Q: A histidine sits in a loop just beyond a helix at this site on retinoic acid receptor responder protein 2 from Osteoglossiformes. The binder is a nanobody, numbered sequentially along its chain.

Target: MNQSLMVLVVIAAFLAPSEGQDAYDQLSNMEKKGVDLALENLNSHSSTQYHFRFFRSLKKFSTESGFGAWFIYHNFYAKATTCTKGTEEPNAKWCTFRNDKPLIECAVCYKIHSDNILSEPKPYISCVRKPSLTEDVQKKREEHCNKMQYSVGTISLLGSTGRE

Starting nanobody: QVQLQESGGGLVQAGGSLRLSCAAAGRTFSINLMGWFRQAPGKEREFVGTMEVVVGITYYADSVKGRFIISRDNAKNTVYLQMNSLKPEDTAVYYCAADLGNVPFYDDPDYWGQGTQVTVSS

The two are predicted to dock like this:
């Protein structure tokens, strides 16, 4: 085995960030739930004729908020695919990415418990067609999401779900 | 059911300023985006700018960036478009728009106002 070839392969792998399905598969279950929620909102939009899939994370962080609950912030790109709107699987692998449409930049923040996104506080979701994020936009998003993070009130699940 | 009413249009000389208002009524708690479009005679309607009403983040078309400012007052059901350094090219009917979606694809907002004329003379 050539020593120089192995060094080049390692360097190339370090410089090539994970994208597409491989990047999605590396997300935690809690992170996948937020991505899927954002993509569901994006793909259900009436003016879009093609299907979007997760492409790459930009920034993410999480904080354990006690009692098995977590707070998640995730900023990522979604990318258009060759599939039309109405594709049954959000992350259908047969939907090949296309390069002729702008990336969609999404941000989500939410509380999650046992892989179920909580409805209170209301999740924040934003997907924009032109990824022109500034530090000011990121600051405003994180300020809002940080206020959500510190909401420690009781969740009203008893009124919306039955007990077993 | 959201109703939008623009006001504040008029005639102004080039280099001047004008402030448009848009009051929302009805099921306003469902609005995630409020913003502005404009349509000049013989041209297609074009995006001017929008605000994510919860976080206050604003997005602008390149043609107005740095001159136009979208703001919201304490009433929260009214957004404004402050138009500064006006040019004759800014002459158009300005429409308030509102969207219930979480996606600022400002191609097809859910609700439109009736429009207010802005005329910038040279």
């Amino acid at each position: 085995m050539n020593q120089s070839l192995m060094v080049l392969v390692v360097i190339a792998a370090f410089l090539a960030p994970s994208e597409g399905q491989d990047a999605y598969d590396q997300l935690s279950n809690m992170e996948k739930k937020g991505v899927d929620l954002a993509l569901e909102n994006l793909n259900s939009h009436s003016s879009t004729q093609y299907h979007f899939r997760f492409f790459r994370s930009l920034k993410k962080f999480s904080t354990e908020s006690g009692f098995g609950a977590w707070f998640i912030y995730h900023n990522f790109y979604a990318k258009a695919t060759t599939c039309t709107k109405g594709t049954e699987e959000p992350n259908a692998k047969w939907c090949t990415f296309r390069n002729d449409k702008p990336l969609i930049e999404c941000a989500v923040c939410y509380k999650i418990h046992s892989d179920n996104i909580l409805s209170e506080p209301k999740p924040y979701i934003s997907c924009v067609r032109k990824p022109s994020l500034t530090e000011d936009v990121q600051k405003k998003r994180e300020e809002h999401c940080n206020k959500m993070q510190y909401s420690v009130g009781t969740i009203s699940l008893l009124g919306s779900t039955g007990r077993e | 059911q959201v109703q939008l009413q623009e006001s504040g249009g008029g005639l102004v000389q080039a280099g001047g300023s004008l402030r448009l208002s848009c009051a929302a009524a009805g099921r306003t708690f469902s609005i995630n985006l409020m913003g502005w479009f404009r349509q000049a005679p013989g041209k297609e309607r074009e995006f001017v700018g929008t605000m994510e009403v919860v976080v206050g983040i604003t997005y602008y078309a390149d043609s107005v960036k740095g001159r136009f400012i979208i703001s919201r007052d304490n009433a929260k059901n009214t957004v404004y478009l402050q138009m500064n350094s006006l040019k004759p090219e800014d002459t158009a009917v300005y429409y308030c728009a509102a969207d219930l979606g979480n996606v600022p694809f400002y191609d097809d907002p859910d609700y439109w106002g009736q429009g207010t004329q802005v005329t910038v003379s040279s």

Where do they meet?

A: The nanobody's CDR2 lies against target Tyr124, Ser126 and the helix from Val137 to His144. CDR3 covers target Asn41, Leu42 and the strand from Ile125 to Arg129. All structures and outcomes here are computed predictions, untested by experiment.

Q: Binder Ile57 rests against target Val137, Lys140 and Arg141, while binder Tyr106 grazes target Arg129. What happens with Ile57 to Pro plus Tyr106 to Asp?

A: The modelled interface deteriorates sharply, with no reliable pose. Proline may distort CDR2 and aspartate removes an aromatic ring, but their effects cannot be separated.

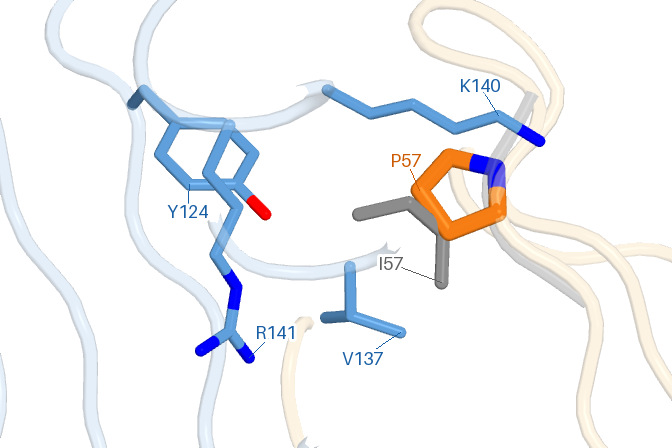
Ile57 to Pro, laid onto the earlier pose near target Val137, Lys140 and Arg141, with the old side chain gray, the new orange and target residues blue. These views use one predicted model apiece and draw its polar contacts as dashes; some don't hold up in repeat predictions, and the text doesn't count them.

Q: In CDR3, Asn102 hydrogen-bonds to target Asn41, contacts Ile125 and pairs backbones with Cys127. What about Asn102 to Gly?

A: The modelled interface improves, making this the working design. Glycine only brushes target Asn41, His45 and Cys127, but the pose shifts: binder Phe29, Val54 and Val103 gain contacts with target Lys122, His144 and Val128, respectively. Removing the side chain probably lets the nanobody settle better.

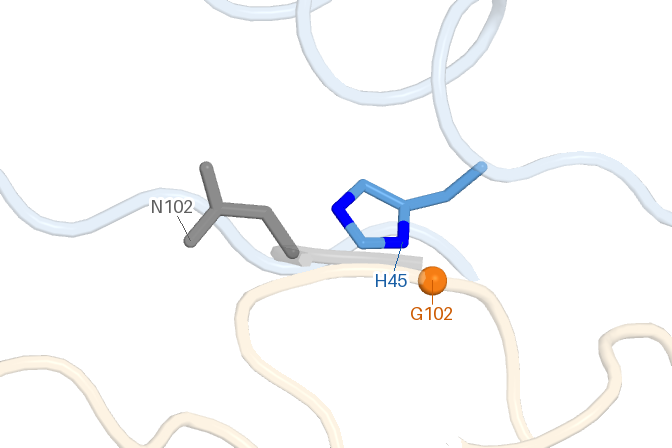
Asn102 to Gly near target His45, with the old binder laid onto the new pose.

Q: Asn32 in CDR1 lightly touches target Ile125. And Asn32 to Tyr?

A: Here the modelled interface deteriorates. The ring adds no apparent packing, and binder Tyr106 loses target Thr48.

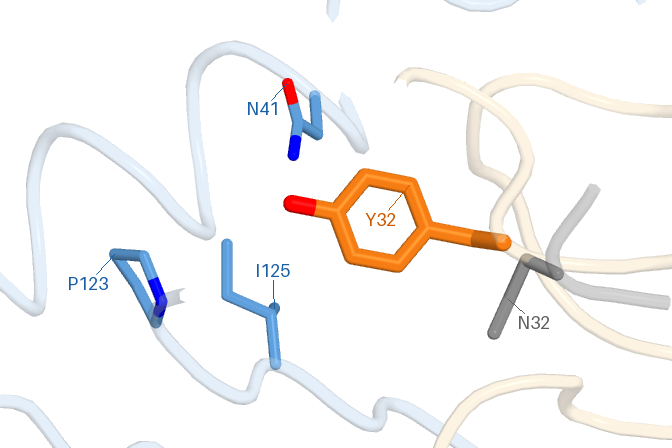
Asn32 to Tyr beside target Asn41, Pro123 and Ile125.

Q: Binder Pro104 lies against target Val128. How does Pro104 to Leu fare?

A: The modelled interface deteriorates. Leucine keeps Val128 and pairs backbones with target Cys127, but the pose moves and binder Val103 trades those two partners for Leu42 and His45. Proline's rigidity may help shape CDR3.

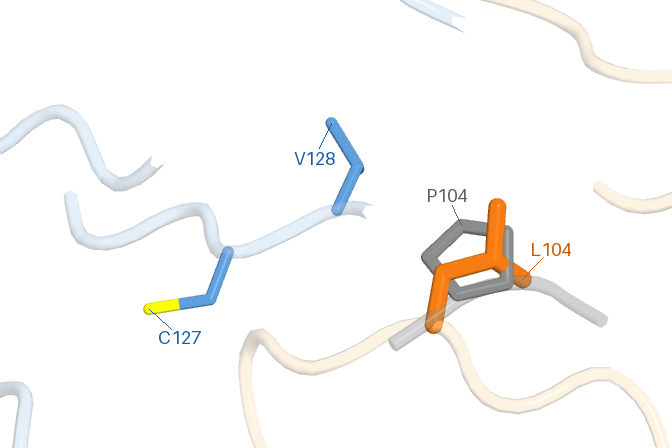
Pro104 to Leu beside target Cys127 and Val128.

Q: Binder Gly102 skims target Asn41, His45 and Cys127. What does Gly102 to Leu do?

A: It makes the modelled interface deteriorate. Leucine contacts target Asn41 and Ile125, as asparagine did, and the three contacts gained with glycine vanish. A side chain here seems to force a poorer pose.

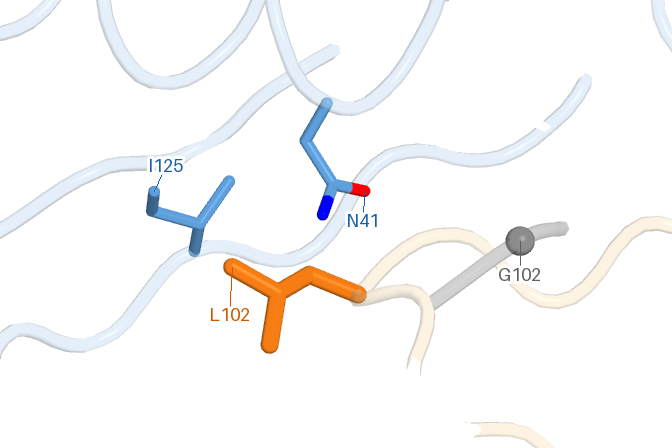
Gly102 to Leu near target Asn41 and Ile125, with the old binder laid onto the new pose.

Q: Ser30 in CDR1 just reaches target Lys122. What about Ser30 to Thr?

A: The modelled interface deteriorates greatly. Threonine touches Lys122 just as lightly, and some CDR3 contacts rearrange, which does not explain so large an effect.

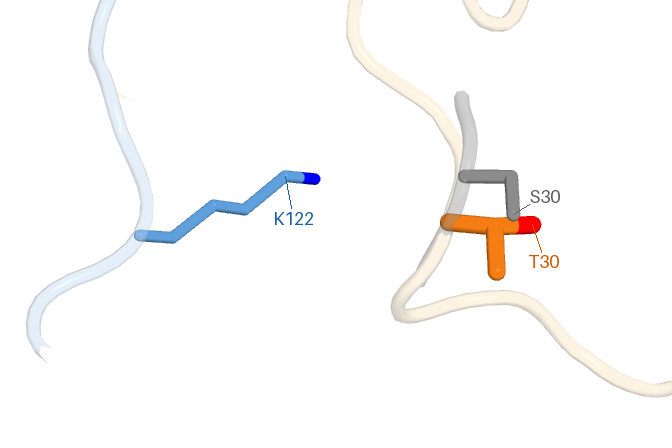
Ser30 to Thr beside target Lys122.

Q: Binder Phe29 hydrogen-bonds through its backbone to target Lys122, and binder Phe105 leans on target Arg129. What follows from Phe29 to Glu with Phe105 to Trp?

A: A large deterioration of the modelled interface. The pose shifts, neither new residue holds a steady contact, and binder Val54 leaves target His144. Either substitution could be responsible.

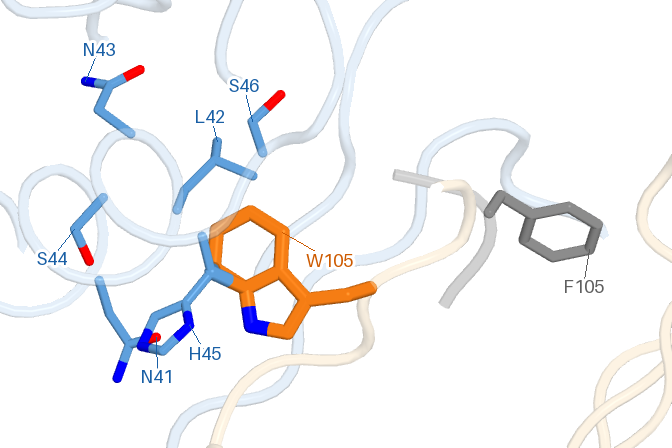
Phe105 to Trp near target Asn41 through Ser46, with the old binder laid onto the new pose.

Q: In the working design, Tyr106 hydrogen-bonds to target Tyr50 and, through its backbone, Ser47, while contacting Thr48, Phe52 and Arg129. And Tyr106 to Phe?

A: The modelled interface deteriorates markedly. The pose changes and phenylalanine finds no lasting partner. Only the hydroxyl is missing, suggesting that it helps position the ring.

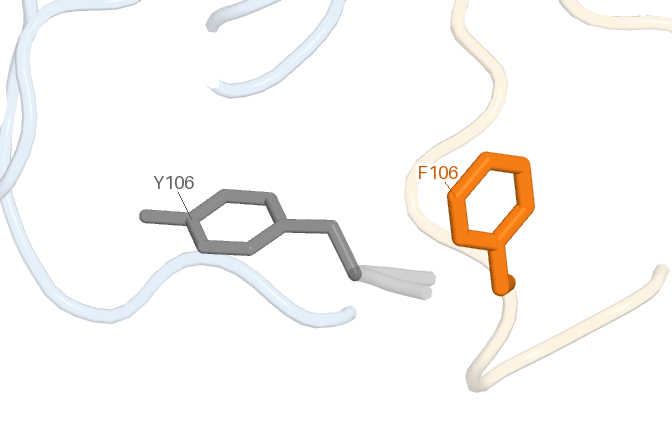
Tyr106 to Phe, with the old binder laid onto the new pose and no target residue close enough to draw.

Q: Gly101 in CDR3 grazes target Asn41 and His45. What about Gly101 to Leu?

A: The modelled interface deteriorates steeply. Leucine meets His45, but the pose shifts, separating binder Val103 from target Val128 and binder Tyr106 from target Thr48. Purely hydrophobic bulk may suit this polar patch poorly.

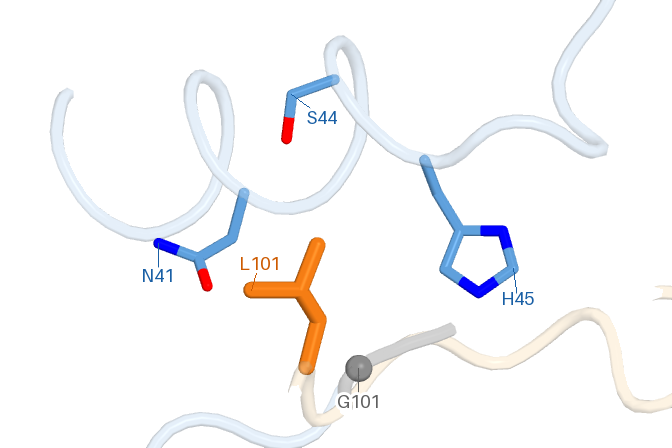
Gly101 to Leu beside target Asn41, Ser44 and His45.

Q: Binder Glu52 hydrogen-bonds to target Tyr124 and Ser126. Suppose Glu52 to Asp accompanies Gly101 to Arg, at that same lightly touching glycine?

A: The modelled interface improves, and both enter the working design. The shorter aspartate keeps the Tyr124 bond. Arginine lies along target Asn41 and His45, bonding to Ser44 and, through its backbone, Asn41. In the shifted pose, binder Gly102 pairs backbones with target Cys127. Arginine's long stem and polar tip plausibly suit this helix end, though neither substitution can take sole credit.

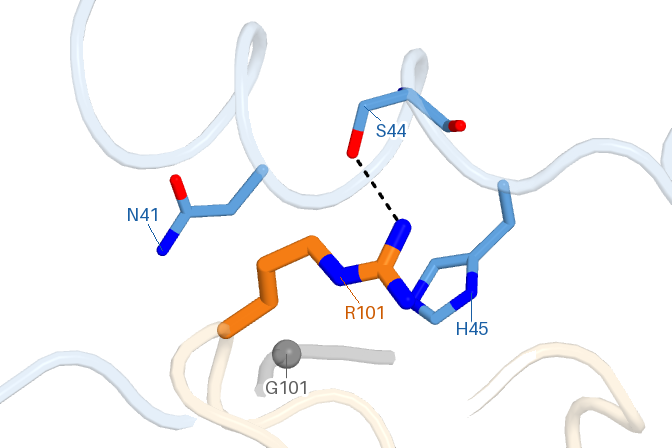
Gly101 to Arg beside target Asn41, Ser44 and His45.

Q: Asp108 in CDR3 nestles against target His45 and Ser46, hydrogen-bonding to both. How does Asp108 to Phe fare?

A: The modelled interface deteriorates severely. Phenylalanine merely brushes Ser46, and binder Arg101 loses a bond to target Ser44. The carboxylate probably organizes a polar network that a phenyl ring cannot sustain.

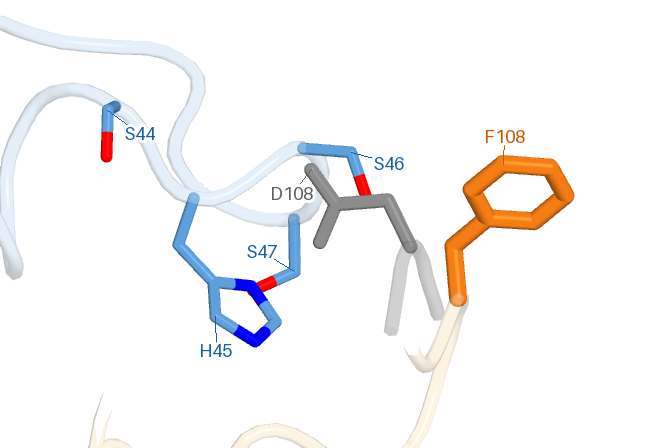
Asp108 to Phe beside target Ser44, His45, Ser46 and Ser47.

Q: Binder Asp52 bonds to target Tyr124, and binder Ile57 contacts target Val137 and Lys140. What about Asp52 to Gly plus Ile57 to Tyr?

A: The modelled interface deteriorates drastically, leaving no dependable pose. A lost hydrogen bond, crowding against the helix, or both could be the cause.

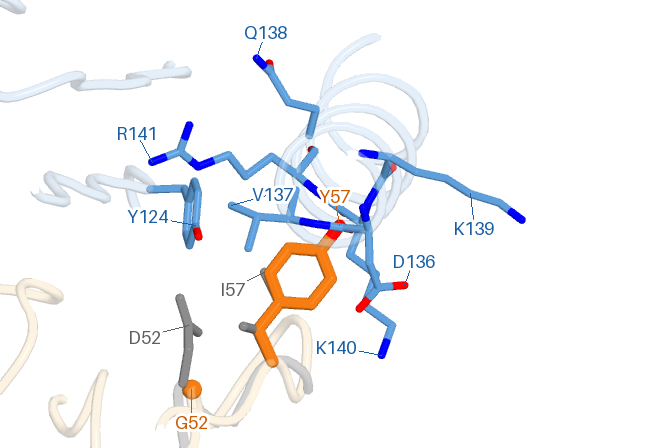
Ile57 to Tyr and Asp52 to Gly, laid onto the earlier pose near target Tyr124 and Asp136 through Arg141.

Q: The backbone of Ile31, in CDR1, hydrogen-bonds to target Lys122. And Ile31 to Tyr?

A: There is a major deterioration in the modelled interface. Tyrosine scarcely reaches Lys122, and binder Phe105 replaces Val103 against target His45. The larger ring may displace the CDR1 backbone.

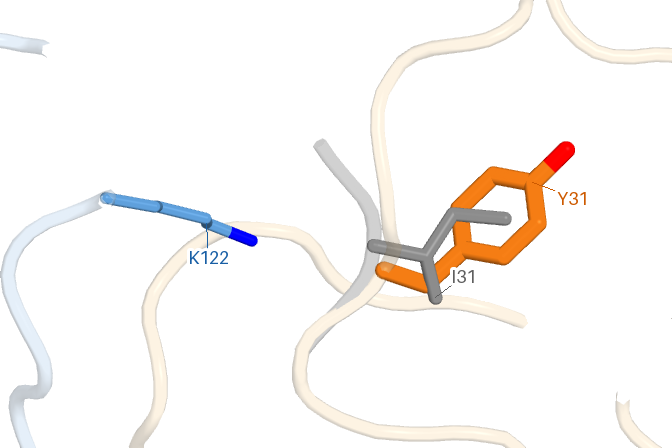
Ile31 to Tyr beside target Lys122.

Q: Binder Arg101 engages target Asn41, Ser44 and His45. What does Arg101 to Tyr do?

A: The modelled interface deteriorates substantially. In a shifted pose, tyrosine contacts target Asn41 and Ile125 without hydrogen bonds, while binder Tyr106 and Asp108 lose target His45. A rigid ring apparently cannot reproduce arginine's polar reach.

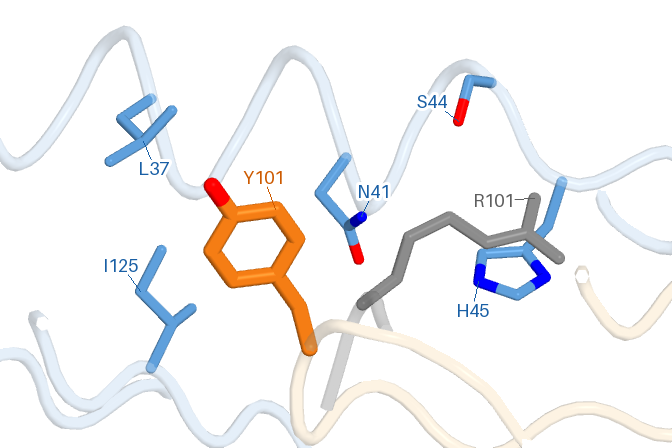
Arg101 to Tyr among target Leu37, Asn41, Ser44, His45 and Ile125.

Q: And Arg101 to Leu, starting from those same contacts?

A: Again the modelled interface deteriorates heavily. Leucine still lies against target Asn41 and His45, but arginine's hydrogen bonds disappear. Binder Asp99 gains a bond to His45 while Asp108 loses one. Packing alone seems insufficient here.

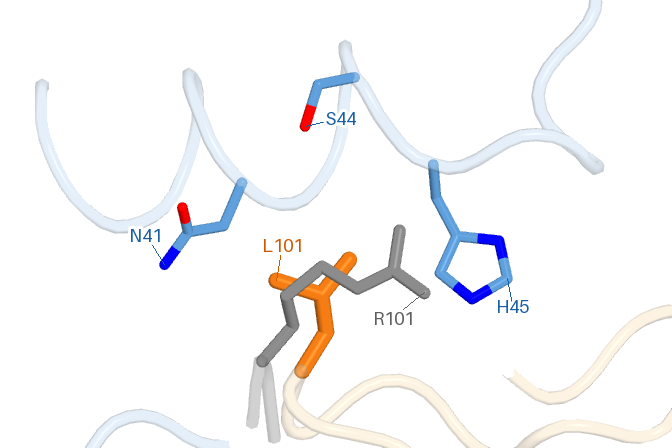
Arg101 to Leu beside target Asn41, Ser44 and His45.

Q: Gly56 in CDR2 lightly touches target Lys140. What about Gly56 to Asp?

A: The modelled interface improves, and the working design takes this substitution. Aspartate hydrogen-bonds to Lys140 through its backbone. Its negative charge may also suit the lysine, although no salt bridge appears.

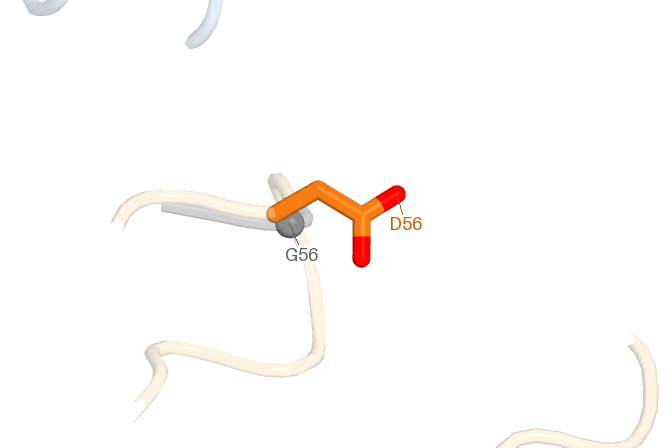
Gly56 to Asp, with no target residue close enough to draw.

Q: Which design is best overall?

A: The one combining Glu52 to Asp, Gly56 to Asp, Gly101 to Arg and Asn102 to Gly. Its interface is confidently predicted and greatly improved over the start.

Final nanobody: QVQLQESGGGLVQAGGSLRLSCAAAGRTFSINLMGWFRQAPGKEREFVGTMDVVVDITYYADSVKGRFIISRDNAKNTVYLQMNSLKPEDTAVYYCAADLRGVPFYDDPDYWGQGTQVTVSS

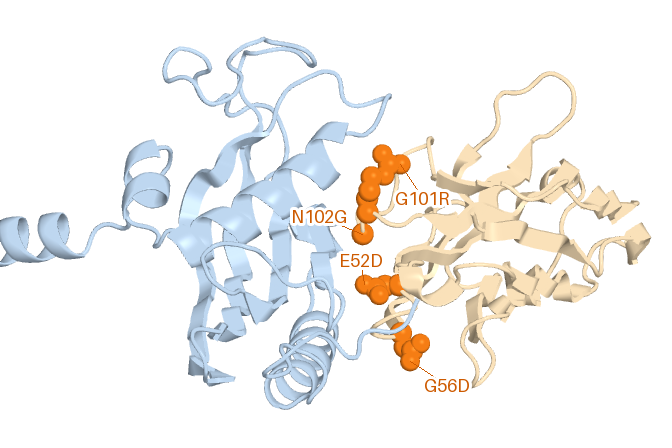
The whole final complex, with the target pale blue, the binder pale orange and side chains differing from the start as orange spheres.

Q: What does this target want from a binder?

A: Around target His45, the predictions favor hydrogen-bonding side chains: binder Arg101 reaching target Ser44, and binder Asp108 holding target Ser46, with Tyr106 alongside. At the target strand, they favor Gly102 pairing with Cys127, followed by compact, hydrophobic Val103 and rigid Pro104.

In CDR2, the favored arrangement has Asp52 bonding to target Tyr124, Asp56 beside target Lys140, and Val54, Val55 and Ile57 lying against the target helix. Binder residues 29 to 31 hold target Lys122 through their backbone.

The predictions argue against leucine or tyrosine at binder position 101, a side chain at 102, phenylalanine at 106 or 108, and extra bulk at 30 to 32.